# Design review: a helical minibinder for Cronobacter AriR

Target, the two-component-system connector protein AriR from Cronobacter, or one domain of it: MSPITSETAISVALPDAALADYFHRAGDKLAQEAALLGQIVQSMVSDGAALTHKTIIQQLLDELETTKDVAMGDVIRRTLGIVVDHTLDDR

Starting minibinder, 64 residues: SREAEIARLKDKIAFLKMLIRKVRAGVREAGEEGDARRFEELSDILQAFENRLARIQRKLAALQ

Backbone model:
Amino acid sequence: MSPITSETAISVALPDAALADYFHRAGDKLAQEAALLGQIVQSMVSDGAALTHKTIIQQLLDELETTKDVAMGDVIRRTLGIVVDHTLDDR
Amino acid sequence: SREAEIARLKDKIAFLKMLIRKVRAGVREAGEEGDARRFEELSDILQAFENRLARIQRKLAALQ
Repeated sequence: MSPITSETAISVALPDAALADYFHRAGDKLAQEAALLGQIVQSMVSDGAALTHKTIIQQLLDELETTKDVAMGDVIRRTLGIVVDHTLDDR
Repeated sequence: SREAEIARLKDKIAFLKMLIRKVRAGVREAGEEGDARRFEELSDILQAFENRLARIQRKLAALQ
């Protein structure tokens, strides 16, 4: 089975193709961050949730609040920073 | 442990405060430019961060 990759989930579901392109261009450098965001987007699509910068940020904040794992916490913080920076840059 | 939880909460607070500073600057810029839609979007995001920061600060206070 060749399931939807993190990059594919991000590009198909996100309202912002530039963010998806950013992760695509980063490749392995942000593989964990792309995987996390992809999982969040897929879960939100499955639940029928709206996909906006705000709803994605809210979900990342939920993950940050609940995680006890230091490494996952770092991934969440980096992902949040990227999404926020992109939101602030996207006019 | 309790000490580890306190340290984690303090780290989350510091991180959230940094994001809040960035978004507040964005809200200010949108207001100065008269960009009402962007102002509303960023203000909603700012409120979400502030609500979360307040919750985490209460958690920290309860542990101290």

The site on AriR is mostly helical. Target residues Ile57, Leu61, Leu64, Leu80, Val84 and Leu88 form a hydrophobic surface, bordered by charged side chains such as Lys54, Glu65 and Asp85 and by loops carrying Lys68 and Arg91. The binder meets it with two helices.

Computation alone, without measurement, supplies the structures and judges whether a change strengthens, weakens or preserves binding. Each trial modifies the baseline, meaning the best design so far, and is compared with it.

## The target helix from Lys54 to Glu65

The first trial examines K12Q+I45L+R52K. Predicted binding to the target is greatly enhanced. Binder Gln12 keeps the packing and backbone hydrogen bond at target Leu64, and binder Leu45 still lies against target Lys54 and Ile57. Binder Lys52 retains salt bridges to target Asp62 and Glu65 but loses the hydrogen bond to the Leu61 backbone. Elsewhere, binder Arg8 gains hydrogen bonds to the target backbone at Glu65 and Thr67, and binder Ile56 reaches Glu65. No mutation can be credited alone, and all three enter the baseline.

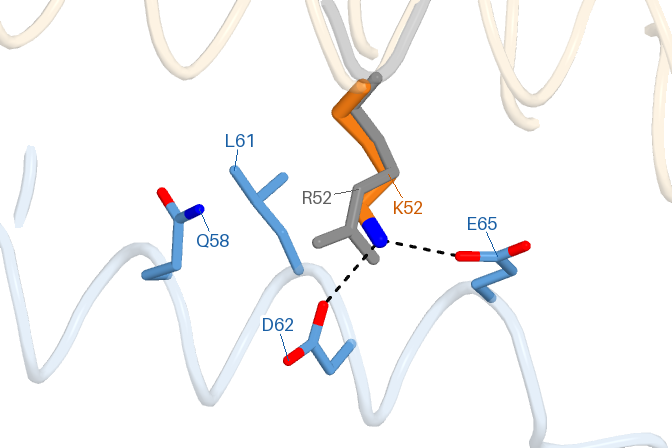
R52K beside target Leu61, Asp62 and Glu65, with the old side chain gray, the new one orange and target residues blue. In every panel, a dashed line is a polar contact in that particular model; the text goes by what most predictions agree on, which may be fewer bonds.

The L45I mutation boosts predicted affinity for the target. The restored isoleucine, on helix 2, touches target Lys54 and Ile57 just as leucine does, while binder Lys52 adds packing against target Glu65. A side chain branched near the backbone may fit this spot better. Ile45 is carried forward.

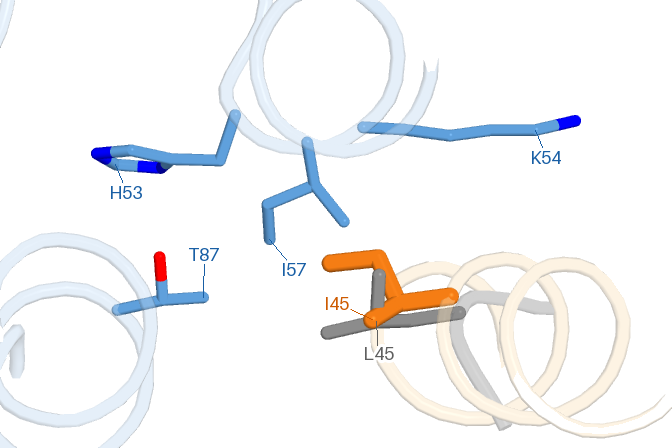
L45I beside target His53, Lys54, Ile57 and Thr87.

## The target loops and the patch at Val84 and Leu88

Modelled binding to the target, given R8Y, drops sharply. Binder Arg8, on helix 1, hydrogen-bonds to the target backbone at Glu65 and Thr67 and rests against Lys68 despite their shared charge. Tyrosine only grazes the surface, and binder Ile56 loses contact with target Glu65. The ring probably cannot replace arginine's flexible reach to backbone carbonyls. Arg8 stays.

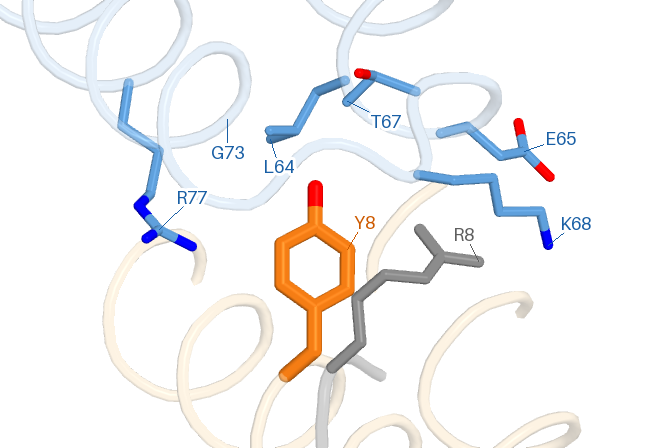
R8Y with target Leu64, Glu65, Thr67 and Lys68.

For K22Y+E33D+R38Y, the computed consequence for complex formation is a large loss. In the baseline, binder Lys22 pairs with target Asp85, binder Glu33 pairs with target Arg91, and binder Arg38 hydrogen-bonds to the target backbone at Thr87, Leu88 and Asp90. The variant cannot be placed reliably on the target, so its contacts are unknown. Disruption of this polar network is a plausible cause, and the set is dropped.

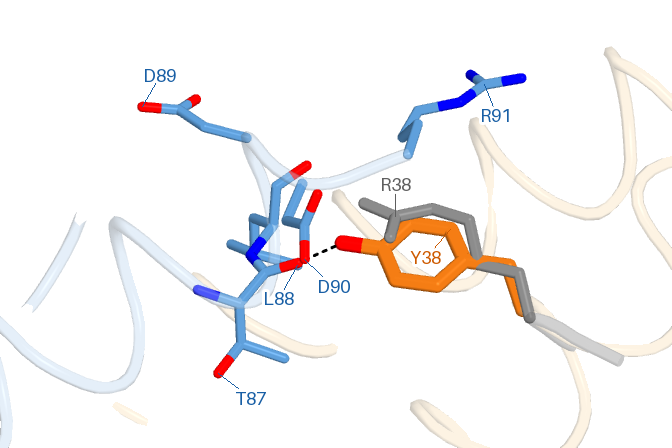
R38Y alongside target residues Thr87 to Arg91.

Binding after V23L+I56N is predicted to be weaker. Binder Leu23 settles against target Val84, which valine only brushes, but Asn56 on helix 2 gives up isoleucine's packing against target Glu65. Binder Glu5 also loses its salt bridge to target Lys68, and binder Arg8 its backbone hydrogen bonds. These losses may outweigh the added packing. Neither mutation is kept.

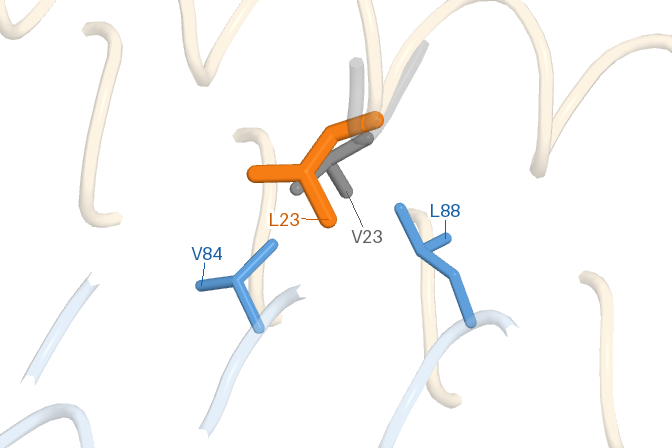
V23L near target Val84 and Leu88.

Here L42F+I45F is examined. Predicted binding is greatly diminished. Both helix 2 positions keep their partners, with Phe42 against target Leu88 and Phe45 against target Lys54 and Ile57, now also reaching Thr87. Binder Asp44, however, no longer packs against target Lys54. The rings may be too bulky together, though the contacts alone do not explain so large a loss. The baseline stands.

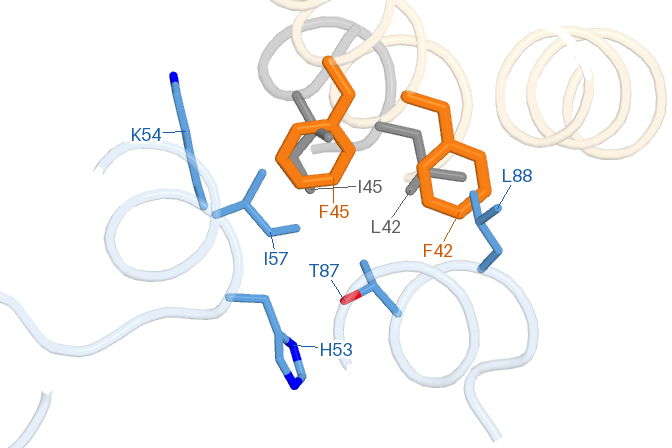
L42F+I45F with target Lys54, Ile57, Thr87 and Leu88.

## Helix 2 opposite target Lys54 and Leu61

The L19V+K52T pair raises computed affinity for the target. On helix 1, Val19 preserves leucine's contact with target Val84. Binder Thr52 stays against target Leu61 but gives up lysine's salt bridges to Asp62 and Glu65, along with its packing against the latter. No new contact accounts for the gain, and this trial cannot separate the mutations. Both join the baseline.

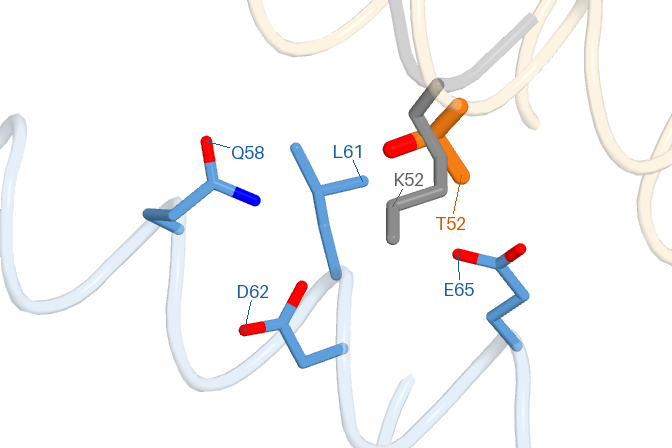
K52T facing target Gln58, Leu61, Asp62 and Glu65.

Predicted binding, given D44G, stays about level. Binder Asp44 packs against target Lys54 and forms a salt bridge with it, whereas glycine hardly reaches it. This charge pair appears dispensable, perhaps because water competes well for both partners. With no gain to adopt, the baseline keeps Asp44.

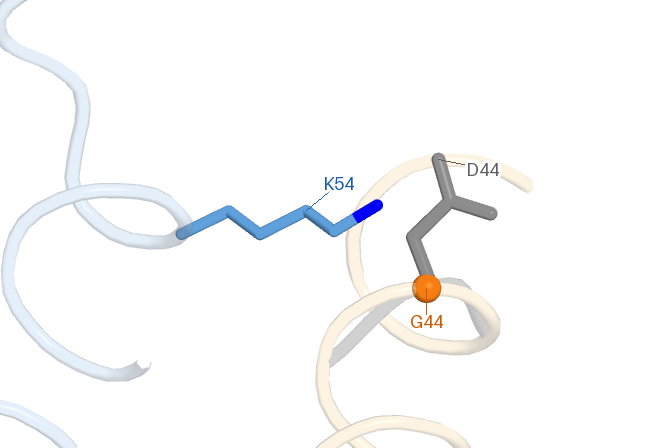
D44G next to target Lys54.

With D44S+T52R+I56V, the predicted effect on complex formation is a large loss. Binder Ser44 replaces the salt bridge to target Lys54 with a hydrogen bond. Binder Arg52 adds packing and a salt bridge at target Glu65, while the shorter Val56 loses steady contact with that residue. The new charge pair evidently does not rescue the combination, which is set aside.

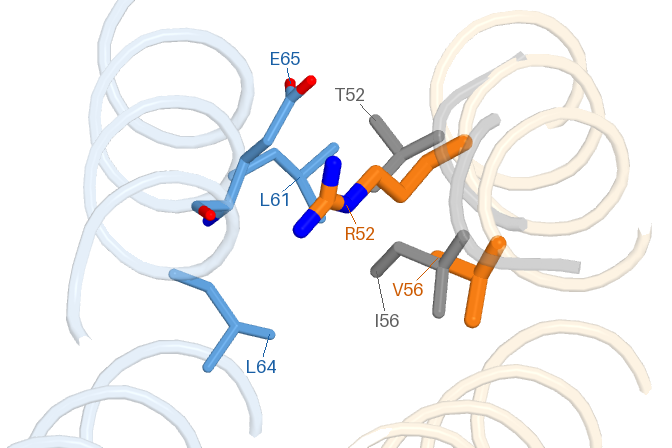
T52R+I56V with target Leu61, Leu64 and Glu65.

Binding after T52K is computed to be much weaker. Binder Lys52 keeps contact with target Leu61 and restores the salt bridges to Asp62 and Glu65, and binder Glu41 gains a hydrogen bond to target His53. This trial isolates position 52 and favors threonine in this baseline despite its sparser contacts. Possibly the cost of ordering and desolvating lysine exceeds what its salt bridges return. Thr52 stays.

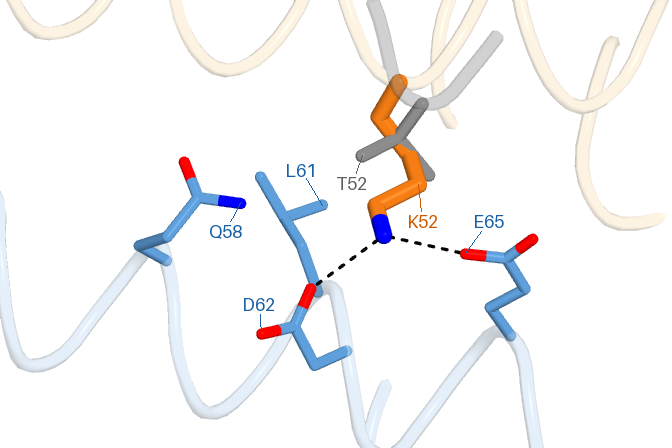
T52K facing target Gln58, Leu61, Asp62 and Glu65.

## The charged rim at target Arg91, Glu65 and Lys68

This trial examines L16F+G26Y+E33Y, all on helix 1. Modelled binding is greatly diminished. Binder Phe16 fills out a marginal contact with target Leu61 and Leu64, and binder Tyr26 does likewise at target Leu88. However, binder Tyr33 forfeits the salt bridge to target Arg91, and target Glu65 loses its packing with binder Ile56 and its salt bridge to binder Lys59. Either the lost charge or the added bulk could be responsible. The baseline is unchanged.

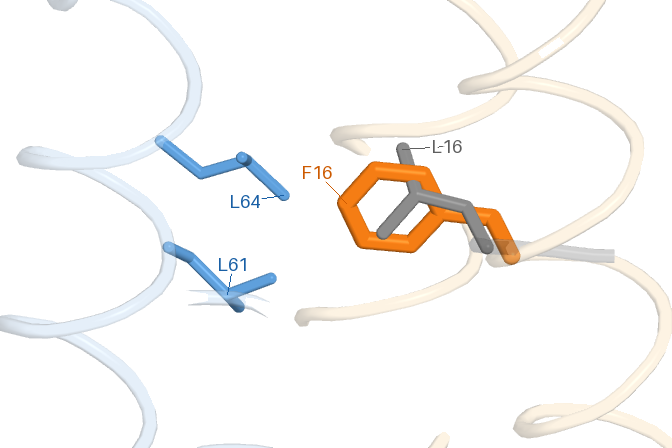
L16F near target Leu61 and Leu64.

The K59D mutation largely spares predicted affinity. Binder Lys59, near the end of helix 2, makes a salt bridge and a backbone hydrogen bond with target Glu65, while aspartate makes no lasting contact. Since even charge reversal is tolerated, these interactions probably contribute little. Lys59 is retained.

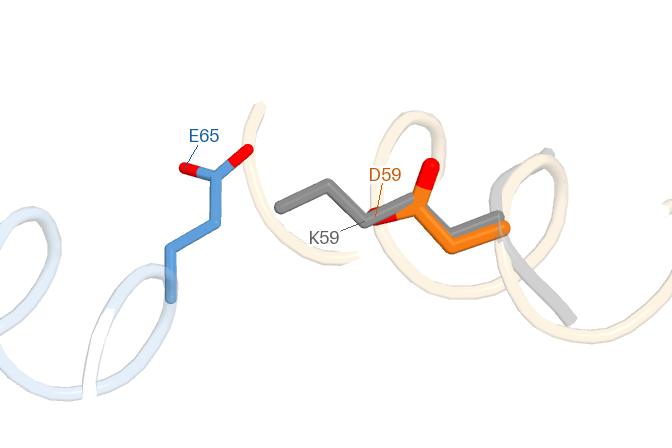
K59D beside target Glu65.

Expected binding, given E5K+D11S+K59Y, stays roughly level. Binder Lys5 loses glutamate's salt bridge to target Lys68, and binder Ser11 loses a faint contact with target Arg77. Binder Tyr59 packs against target Glu65 and hydrogen-bonds to it in place of the salt bridge. These outer positions seem permissive, although opposing effects could cancel. None of the mutations is adopted.

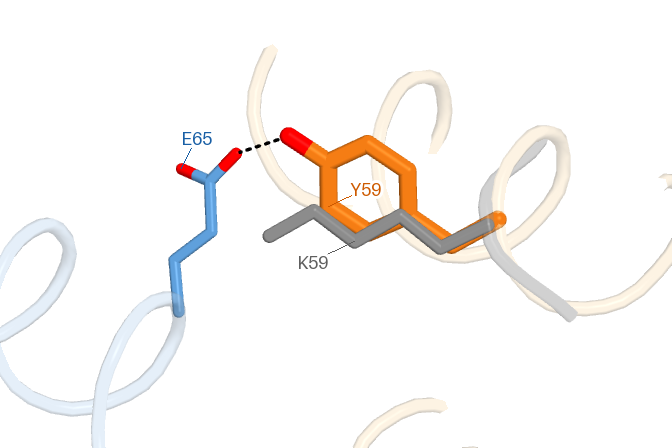
K59Y beside target Glu65.

## The hydrophobic surface at target Ile57, Leu61 and Leu64

For complex formation, I45V+R55L is predicted to make little difference. Binder Val45 keeps the contacts with target Lys54 and Ile57, consistent with a preference for branching near the backbone. Binder Leu55 still lies against target Glu65 without arginine's salt bridge, suggesting that this charge is optional. The baseline keeps Ile45 and Arg55.

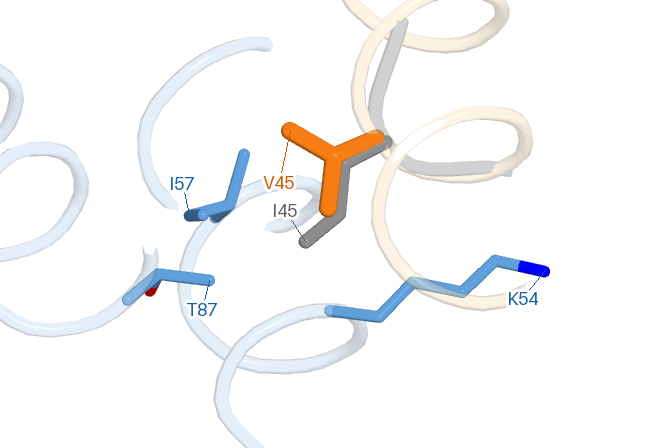
I45V with target Lys54, Ile57 and Thr87.

Binding after E41K+F49L+K59H is modelled as about the same. Binder Phe49 spans target Ile57, Leu61 and Val84, whereas leucine reaches only Leu61, and binder His59 lets go of target Glu65. Meanwhile, binder Lys41 gains a hydrogen bond to target His53 and a salt bridge to Asp90. These may offset the lost packing, or none of the changes may matter much. The set is not carried forward.

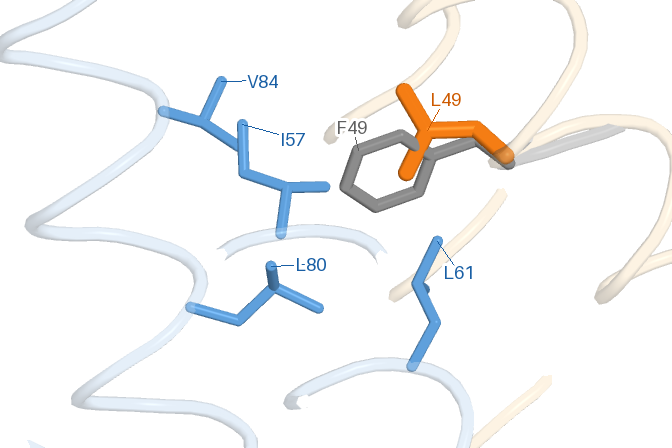
F49L among target Ile57, Leu61, Leu80 and Val84.

Here E5K+Q12F+F15R is examined. Predicted binding is greatly diminished. Binder Phe15 lies across target Leu64, Arg77 and Leu80; arginine abandons the leucines and puts a positive charge beside Arg77. Binder Phe12 loses the backbone hydrogen bond to target Leu64, and binder Lys5 again leaves target Lys68. Placing a charge in this hydrophobic patch is a likely cause, but F15R is not tested alone. The baseline stands.

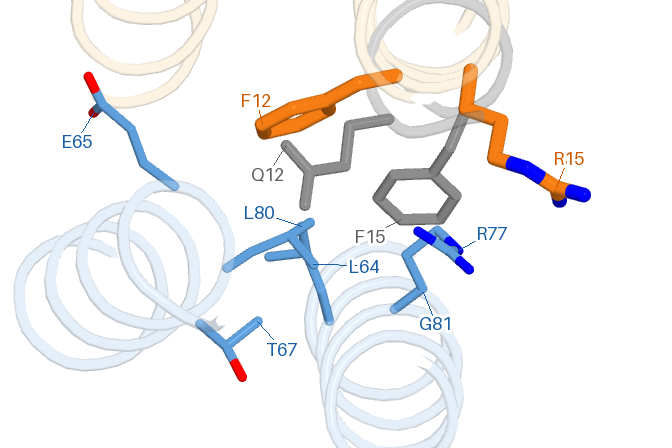
Q12F+F15R with target Leu64, Glu65, Arg77 and Leu80.

The R24K+F49I+I56V mutations leave computed affinity essentially intact. Binder position 24 has no stable target contact with either side chain. Binder Ile49 holds only target Leu61, losing Ile57 and Val84, and binder Val56 just skims target Glu65. Smaller hydrophobic residues therefore seem acceptable at 49 and 56, but they bring no gain and are not kept.

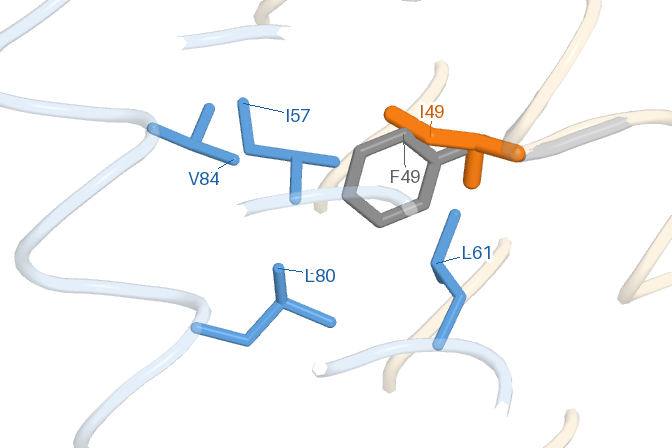
F49I among target Ile57, Leu61, Leu80 and Val84.

Predicted binding, given Q12I+A54K, holds about steady. Binder Ile12 packs against target Leu64 without glutamine's backbone hydrogen bond, and binder position 54 stays out of contact. Binder Arg8 regains a hydrogen bond to the backbone of target Glu65, which may compensate. The bond from position 12 appears inessential, and the baseline is unchanged.

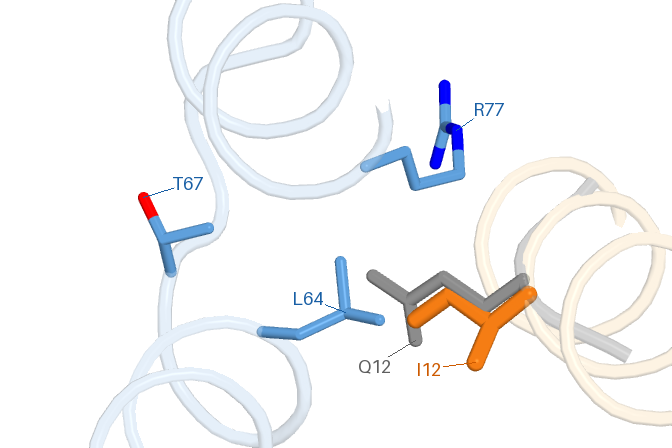
Q12I near target Leu64, Thr67 and Arg77.

For T52Y, the computed consequence for complex formation is a loss. Binder Tyr52 keeps contact with target Leu61 and extends onto Glu65, while binder Arg55 and Ile56 stop packing against that glutamate. The ring may crowd out its neighbors, which fits a preference for a compact residue here. Thr52 is retained.

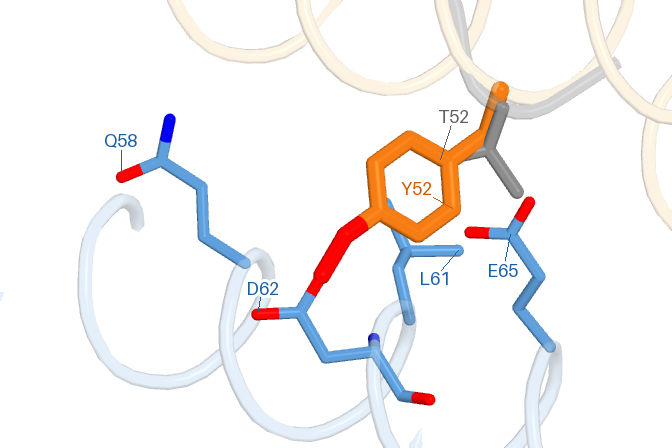
T52Y facing target Gln58, Leu61, Asp62 and Glu65.

## The whole interface

The best design is the baseline set by L19V+K52T. It differs from the start by K12Q+L19V+R52T, has a confidently modelled interface, and is predicted to bind far better.

Its sequence: SREAEIARLKDQIAFLKMVIRKVRAGVREAGEEGDARRFEELSDILQAFENTLARIQRKLAALQ

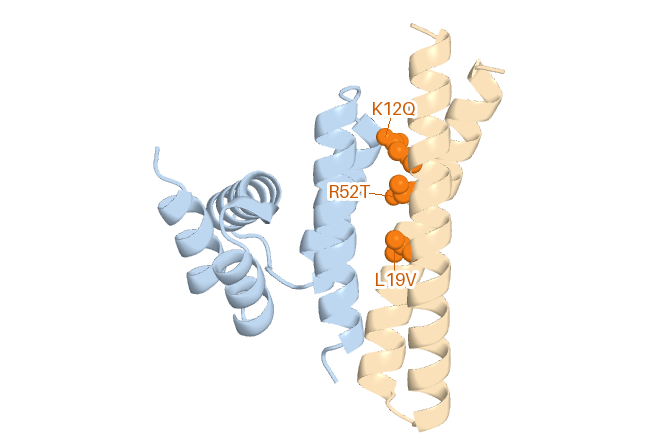
The whole final complex, with the target pale blue, the binder pale orange and side chains that differ from the start as orange spheres.

The predictions favor a binder that covers AriR's hydrophobic surface without overfilling it. Binder Phe15 covers target Leu64 and Leu80, binder Val19 meets target Val84, and binder Leu42 meets target Leu88. At binder position 45, isoleucine is preferred to leucine, and valine appears acceptable. Position 49 accepts phenylalanine, leucine or isoleucine in the combinations tried. Position 52 is best served by compact threonine against target Leu61, even though longer side chains can reach the nearby acids.

Around that core, the predictions favor keeping binder Arg8 beside the target's Thr67 and Lys68 loop. They also support keeping binder Lys22, Glu33 and Arg38 opposite target Asp85 to Arg91, although that evidence comes from combined mutations. Glutamine or isoleucine suits binder position 12, and a branched hydrophobic residue is the safer choice at 56. The salt bridges from binder positions 5, 44, 55 and 59 appear negotiable.

The clearest things to avoid are tyrosine at binder position 8 and long or bulky residues at 52. With less certainty, the predictions also disfavor a positive charge at 15 and paired aromatic rings at 42 and 45. On this target, an added contact is not in itself a sign of stronger predicted binding.